Q: The nanobody covers a mostly helical surface, largely in the N-terminal part of its target, a LysR family transcriptional regulator from Actinobacillus.

Target sequence: METVKALLILGKVLDAGNMSQVARELGISSSAVSQHIRQLEKHYGIRVLNRTTRKISPTEAGQILWQGAKEIEHALVSNISTKSDRSSNRF

Starting nanobody: QVQLQESGGGLVQPGGSLRLSCAASGDVFFLVNMGWYRQSPGKQRELVATINDLGRTEHVYSVKGRFTISRENAKNAWYLQMNSLKPEDTGVYYCHARDVSGRESWGQGTQVTVSS

In silico complex, binder last:
């Protein structure tokens, strides 16, 4: 379950191309965003971001996980968004 | 979506202590930032303390050393231990959470009054 959250955070980072932007959106520090990604890498024994560029770019494994994150996010965010849209009906 | 419910507010004398509790229900697994805000009459709601899903805490300067945020993952709850309370701490305290999509949730607030 924590791996799924880290995967979703990776997907947001790759979509935005910017860790600081994701950190602001989530209300956590950039180091916390990076820590989630490092924990994902440790869990699978892989690297997901290229270490040698100034821009955020995925490794080959990172691209696979990015696609998986989009699929999971679509399924979960659609369900979460449906529930959240109905929260406007409280009161 | 996440529902938040505060408890533990009340009237206390200066120098006293209170412990606020926030219970979360709903899609709680995806929370990444949890915290407490407060609002005095006529002022904007202000941050008091946060704890993220990795366990790191932040406290605003005016409460450092007096207030401590903590989290109990098994109960989907976080707490604000408030010690050495001052009249300036009087206000409505709101628990707050943000999920991995950036969506915010707020409790309805609990009154804390510090007066002699």

How does it sit there?

A: Its CDR1 and CDR3 loops gather around the target's Lys5, Leu8 and Leu26, while CDR2 meets the helix bearing Ala32, Gln35 and His36. Numbering is sequential along each chain, with no antibody scheme. All structures and binding changes here are computed, not measured.

Q: The first trial puts tryptophan in place of the binder's Val100. What happens?

A: Predicted binding is stronger. In CDR3, valine lies against the target's Lys5, Leu8 and Ile9. Tryptophan keeps Leu8 and trades the others for Lys12 and Glu73, probably because its broad ring can span neighbouring helices. This design becomes the parent, the best so far and the base for further substitutions.

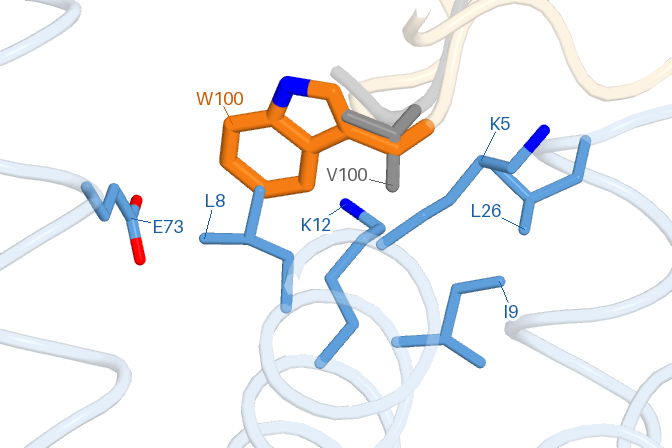
Tryptophan in place of Val100 near the target's Leu8, Lys12 and Glu73, with the old side chain gray, the new orange and target residues blue. In every panel, a dashed line is a polar contact in that particular model; only those that persist from model to model count as bonds in the text.

Q: What about glutamate in place of the binder's Asp27, with tyrosine in place of Ser101?

A: Predicted affinity is far lower, and the binder cannot be placed reliably. Asp27 in CDR1 has no lasting contact, and Ser101 in CDR3 only grazes the target's Lys12 and Leu26, so the contacts offer little explanation. The parent stays.

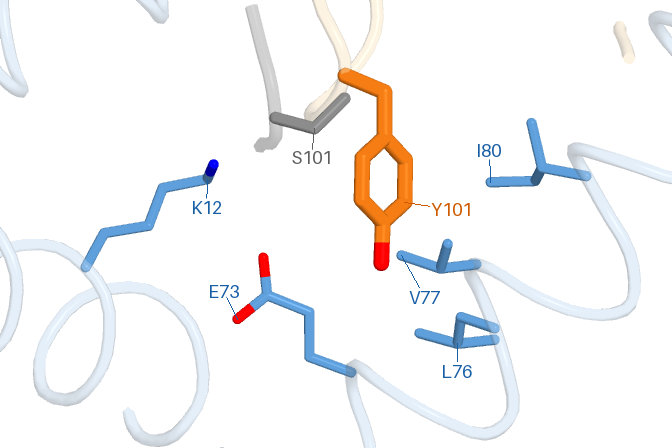
Tyrosine in place of Ser101, with the target's Lys12, Glu73 and Leu76.

Q: And leucine in place of the binder's Asn33, with lysine in place of Trp100?

A: The pair is predicted to be very harmful, leaving the pose uncertain. Asn33 in CDR1 hydrogen-bonds to the backbone of the target's Gly27, which a leucine side chain cannot do. Lysine replaces the ring with a positive charge near the target's Lys12. Either could be responsible.

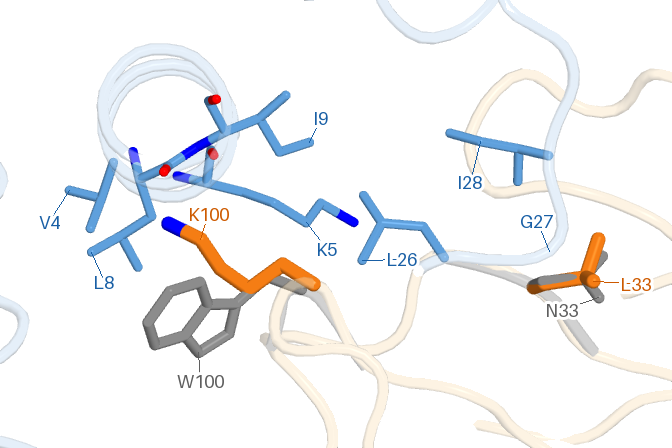
Leucine in place of Asn33 and lysine in place of Trp100, overlaid on the parent's pose near the target's Gly27 and Leu8.

Q: In CDR2, how does serine in place of Asp53 fare with isoleucine in place of Leu54?

A: Predicted binding is much weaker, with no dependable pose. Asp53 forms a salt bridge to the target's Lys5 and a hydrogen bond to His36, and serine lacks the charge for that bridge. Isoleucine also reshapes the side chain resting on the target's Ala32, Gln35 and His36.

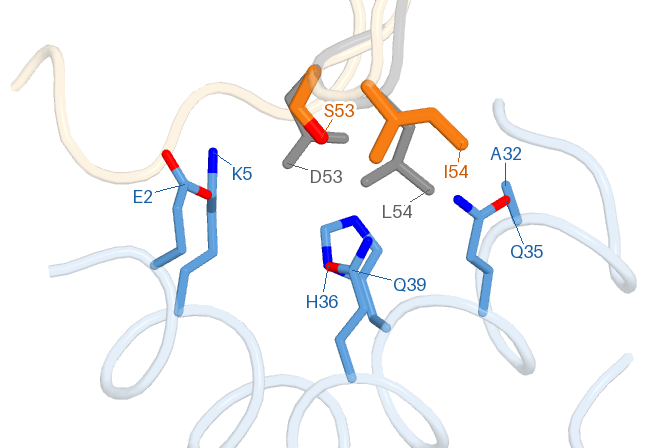
Serine in place of Asp53 and isoleucine in place of Leu54, overlaid on the parent's pose near the target's Lys5 and His36.

Q: What does aspartate in place of the binder's Leu54 do alone?

A: It is predicted to diminish binding. Leucine covers the target's Ala32, Gln35 and His36, whereas aspartate only brushes Gln35. A short, charged group seems a poor cover for this helix face.

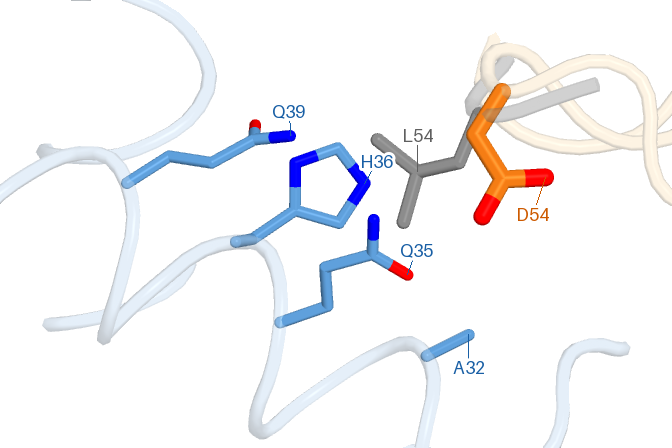
Aspartate in place of Leu54, beside the target's Ala32, Gln35 and His36.

Q: Next comes threonine in place of the binder's Asn33, with asparagine in place of Arg103.

A: Predicted affinity is much lower, and the placement becomes unreliable. Arg103 in CDR3 has no stable contact, so suspicion leans toward position 33, where the shorter threonine may not reach the backbone of the target's Gly27.

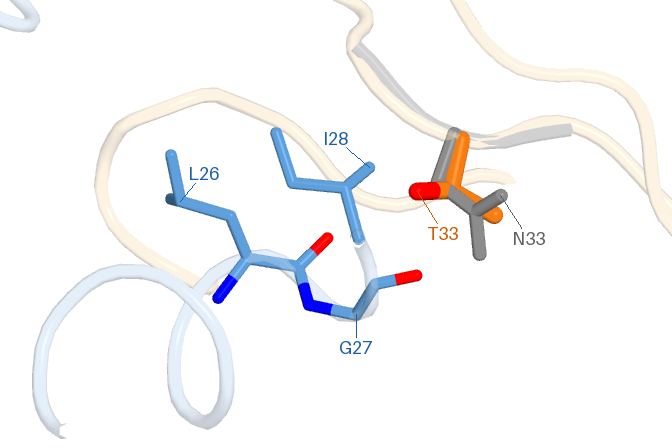
Threonine in place of Asn33, overlaid on the parent's pose near the target's Leu26, Gly27 and Ile28.

Q: What follows from phenylalanine in place of the binder's Val32 and threonine in place of Trp100?

A: Together they are predicted to diminish binding sharply, and no convincing pose emerges. Val32 in CDR1 nestles against the target's Lys5 and Leu26, where a ring may not fit. Threonine, meanwhile, offers far less surface than tryptophan.

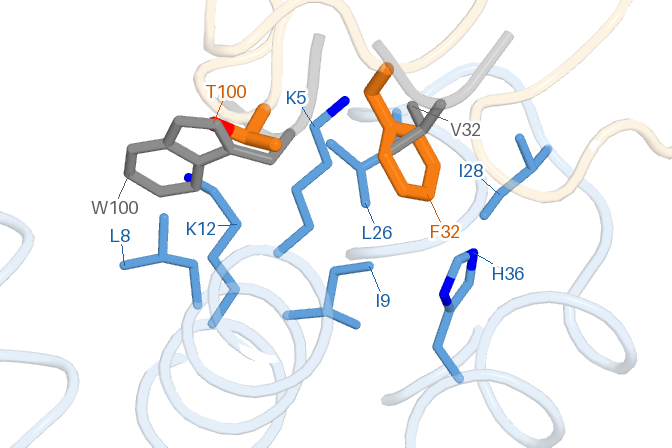
Phenylalanine in place of Val32 and threonine in place of Trp100, near the target's Lys5, Leu8 and Leu26.

Q: And valine in place of the binder's Leu31, with aspartate in place of Ser101?

A: Predicted binding is far weaker, with the pose in doubt. Leu31 in CDR1 bonds to the target's Lys5 through its backbone, which valine retains, and Ser101 hardly meets the target. The contacts don't explain this result.

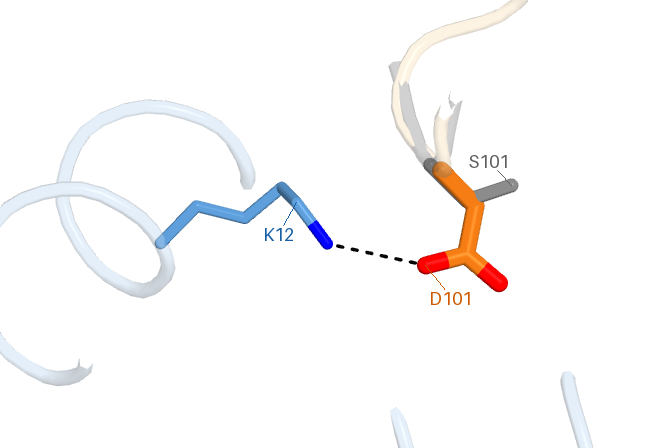
Aspartate in place of Ser101, near the target's Lys12.

Q: How about methionine in place of the binder's Asn52 and glutamine in place of Asp53?

A: This CDR2 pair is predicted to be very harmful, and the binder finds no clear position. Asn52 only skims the target's Ile28 and Ala32. Glutamine can hydrogen-bond but cannot form Asp53's salt bridge with the target's Lys5, a plausible cause.

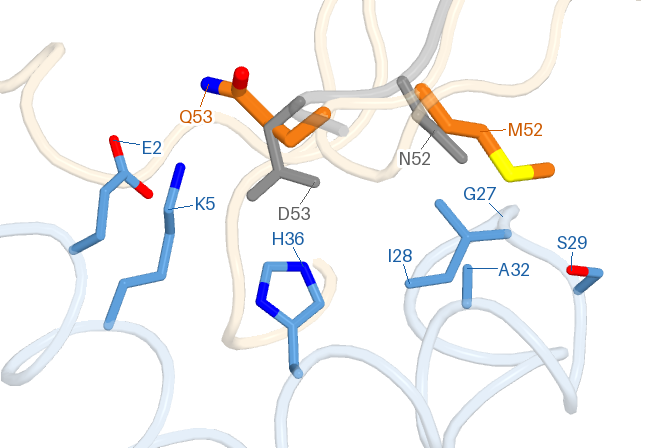
Methionine in place of Asn52 and glutamine in place of Asp53, overlaid on the parent's pose near the target's Lys5, Ala32 and His36.

Q: What about valine in place of the binder's Phe29, with isoleucine in place of Leu54?

A: Predicted affinity is lower. Phe29 in CDR1 lies against the target's Met1, Glu2 and Lys5, with a backbone hydrogen bond to Lys5; valine keeps only Met1. Isoleucine holds the target's Ala32 and Gln35 but loses His36. The pose survives here, which hints that losing Asp53 drove the earlier collapse with isoleucine.

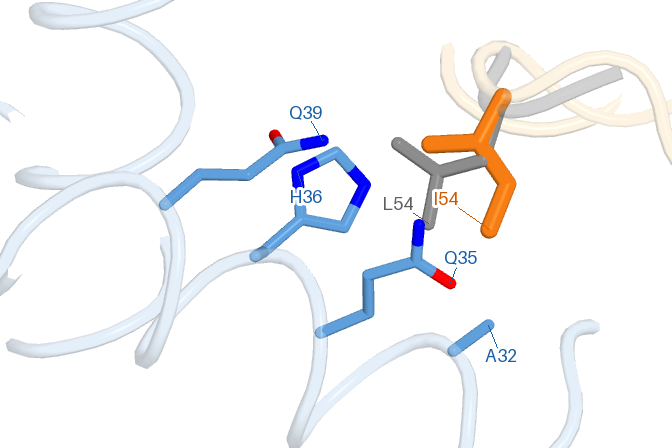
Isoleucine in place of Leu54, beside the target's Ala32, Gln35 and His36.

Q: And alanine in place of the binder's Phe29, with phenylalanine in place of Leu54?

A: The combination is predicted to boost binding. Alanine touches only the target's Met1, while the new ring keeps Ala32, Gln35 and His36 and extends to Gln39. The binder's Phe30 also shifts from the target's Leu76 toward Met1 and Lys5. Wider coverage of the helix may explain the gain, though neither substitution is tested alone. Both enter the parent.

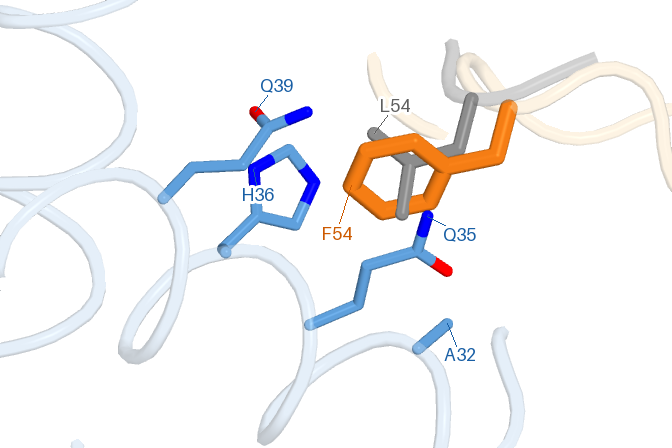
Phenylalanine in place of Leu54, with the target's Ala32, Gln35, His36 and Gln39.

Q: What happens with threonine in place of the binder's Asn33 and leucine in place of Asp53?

A: Predicted binding is much weaker, and no pose is trustworthy. Leucine cannot pair with the target's Lys5 or hydrogen-bond to His36, and threonine may miss Gly27. Both polar anchors are disturbed at once.

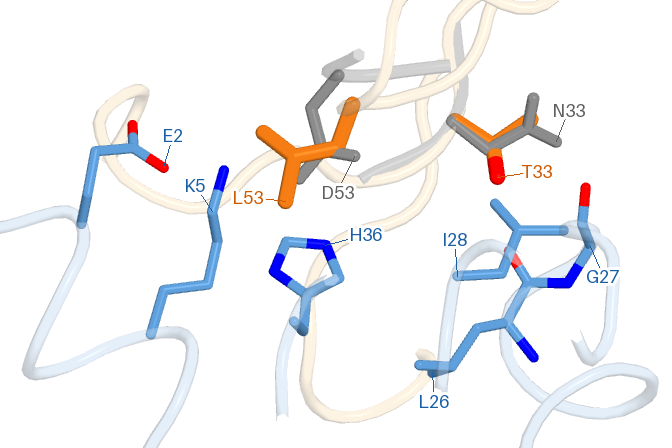
Threonine in place of Asn33 and leucine in place of Asp53, overlaid on the parent's pose near the target's Lys5, Gly27 and His36.

Q: And glycine in place of the binder's Phe54, with threonine in place of Ser101?

A: Predicted affinity is far lower. Glycine gives up all of the ring's packing on the target's helix, while threonine grazes Lys12 and Leu26 just as serine does. The binder's Phe30 regains the target's Leu76. The missing ring is the likelier cause.

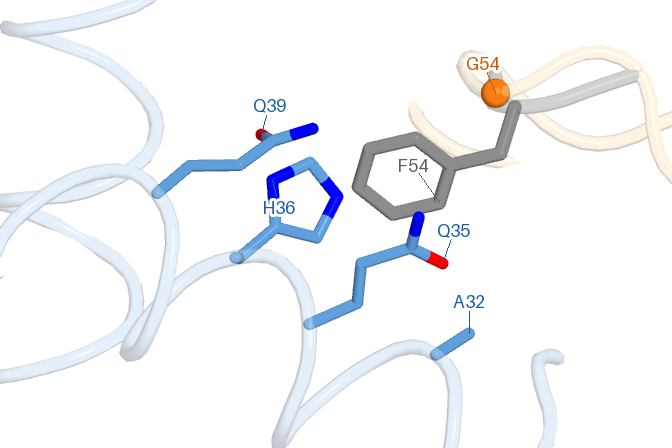
Glycine in place of Phe54, beside the target's Ala32, Gln35, His36 and Gln39.

Q: What does serine in place of the binder's Met34 do?

A: It is predicted to be harmful. Neither residue has a steady contact, yet the binder's Phe30 loses the target's Val4 and Lys5, and Asn33 loses its packing on Gly27, although Asp53 settles against His36. Position 34 typically points into a nanobody's core, so methionine may support CDR1 from beneath.

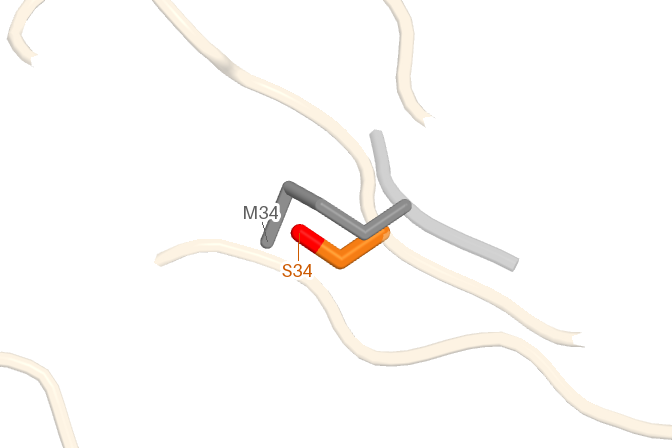
Serine in place of Met34, with no target residue close enough to draw.

Q: How does phenylalanine in place of the binder's Asn33 fare with glycine in place of Ser101?

A: Predicted binding is far weaker, and the placement is uncertain. A phenyl ring cannot hydrogen-bond to the target's Gly27 and may crowd that loop. Glycine could also loosen CDR3.

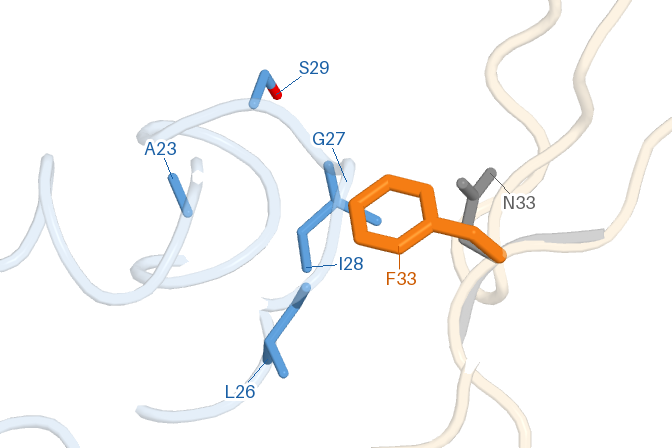
Phenylalanine in place of Asn33, overlaid on the parent's pose near the target's Leu26, Gly27 and Ile28.

Q: What about valine in place of the binder's Trp100?

A: This reversal is predicted to diminish binding. Valine returns to the target's Lys5, Leu8 and Ile9, giving up Lys12 and Glu73, and the binder's Phe30 slips off Lys5. Tryptophan's reach appears useful in this parent too.

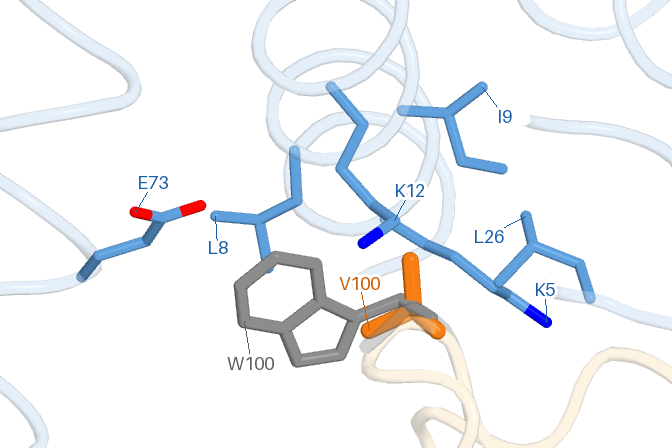
Valine in place of Trp100, among the target's Lys5, Leu8, Ile9 and Lys12.

Q: And isoleucine in place of the binder's Val32, with tryptophan in place of Ser101?

A: Predicted affinity is much lower, without a credible pose. Both add bulk near the target's Leu26, which Val32 rests on and Ser101 skims. Crowding is possible, but neither substitution can be singled out.

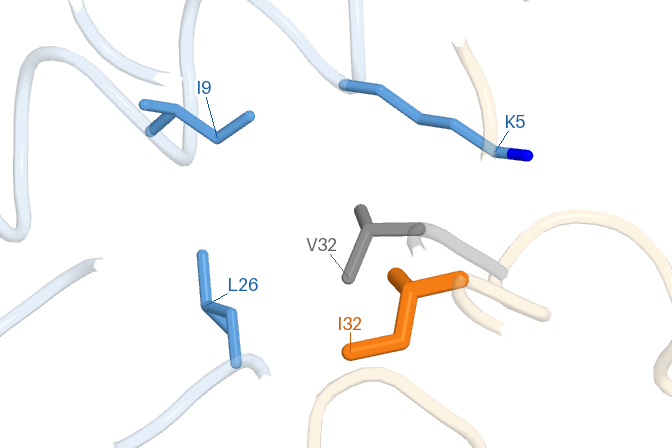
Isoleucine in place of Val32, near the target's Lys5, Ile9 and Leu26.

Q: What comes of leucine in place of the binder's Phe30 and aspartate in place of Asn52?

A: The pair is predicted to be helpful. Leucine keeps the target's Lys5 and Leu8 but releases Met1 and Val4, and aspartate skims Ile28 and Ala32 as asparagine does. The binder's Asp53 now packs against the target's His36, and its Arg56 hydrogen-bonds to Gln35, despite nearing the like-charged Arg38. The binder's Arg98 loses a hydrogen bond to the backbone of the target's Glu25. A better-seated CDR2 may account for the gain, and both substitutions join the parent.

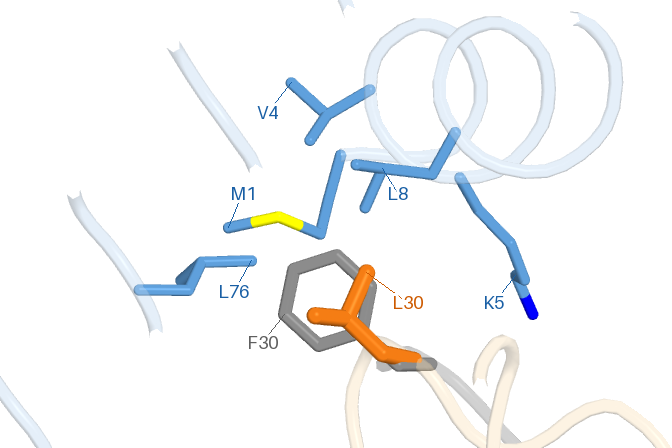
Leucine in place of Phe30, with the target's Met1, Val4, Lys5 and Leu8.

Q: And serine in place of the binder's Trp100?

A: Predicted binding is much weaker. Tryptophan covers the target's Leu8, Lys12, Glu73 and now Leu76, whereas serine only brushes its surroundings. The binder's Val32 also loses the target's Leu26. A small polar group apparently leaves this patch unfilled.

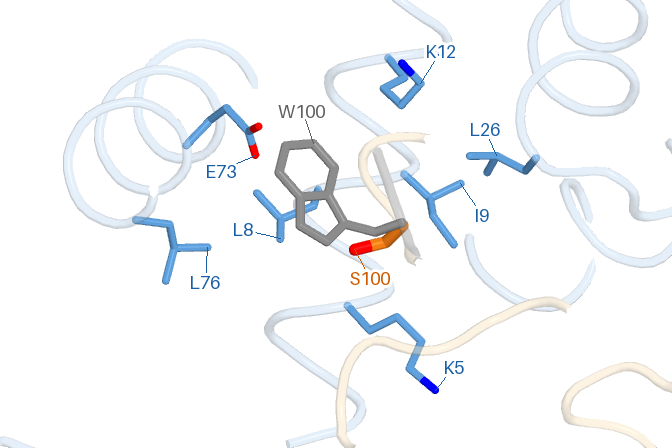
Serine in place of Trp100, near the target's Leu8, Lys12, Glu73 and Leu76.

Q: Which design is best overall?

A: The parent carrying Ala29, Leu30, Asp52, Phe54 and Trp100. Its predicted binding is far stronger than the starting design's, and its modelled interface is confident.

Final sequence: QVQLQESGGGLVQPGGSLRLSCAASGDVALLVNMGWYRQSPGKQRELVATIDDFGRTEHVYSVKGRFTISRENAKNAWYLQMNSLKPEDTGVYYCHARDWSGRESWGQGTQVTVSS

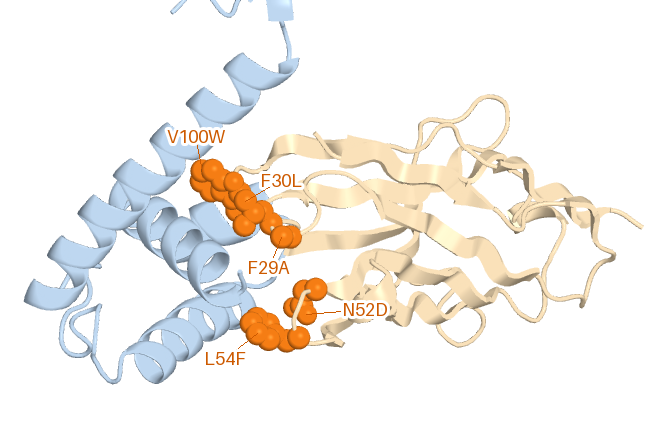
The final complex, with the target pale blue, the binder pale orange and side chains that differ from the start as orange spheres.

Q: What does this target want from a binder?

A: The predictions favor large hydrophobic rings at two binder positions: tryptophan at 100, over the target's Leu8, Lys12, Glu73 and Leu76, and phenylalanine at 54, along its helix from Ala32 to Gln39. The target's Lys5 is the hub, meeting the CDR1 backbone at 29 and 31, the compact hydrophobic Leu30 and Val32, and the negative charge of Asp53. The binder's Asn33 supplies a hydrogen bond to the target's Gly27, and its Arg56 another to Gln35.

The predictions disfavor small or charged residues at binder positions 54 and 100, and serine at the supporting position 34. Every design that replaces the binder's Val32, Asn33, Asp53 or Ser101 is predicted to bind far more weakly, but those substitutions all come in pairs, so keeping these residues is prudent without each being shown essential.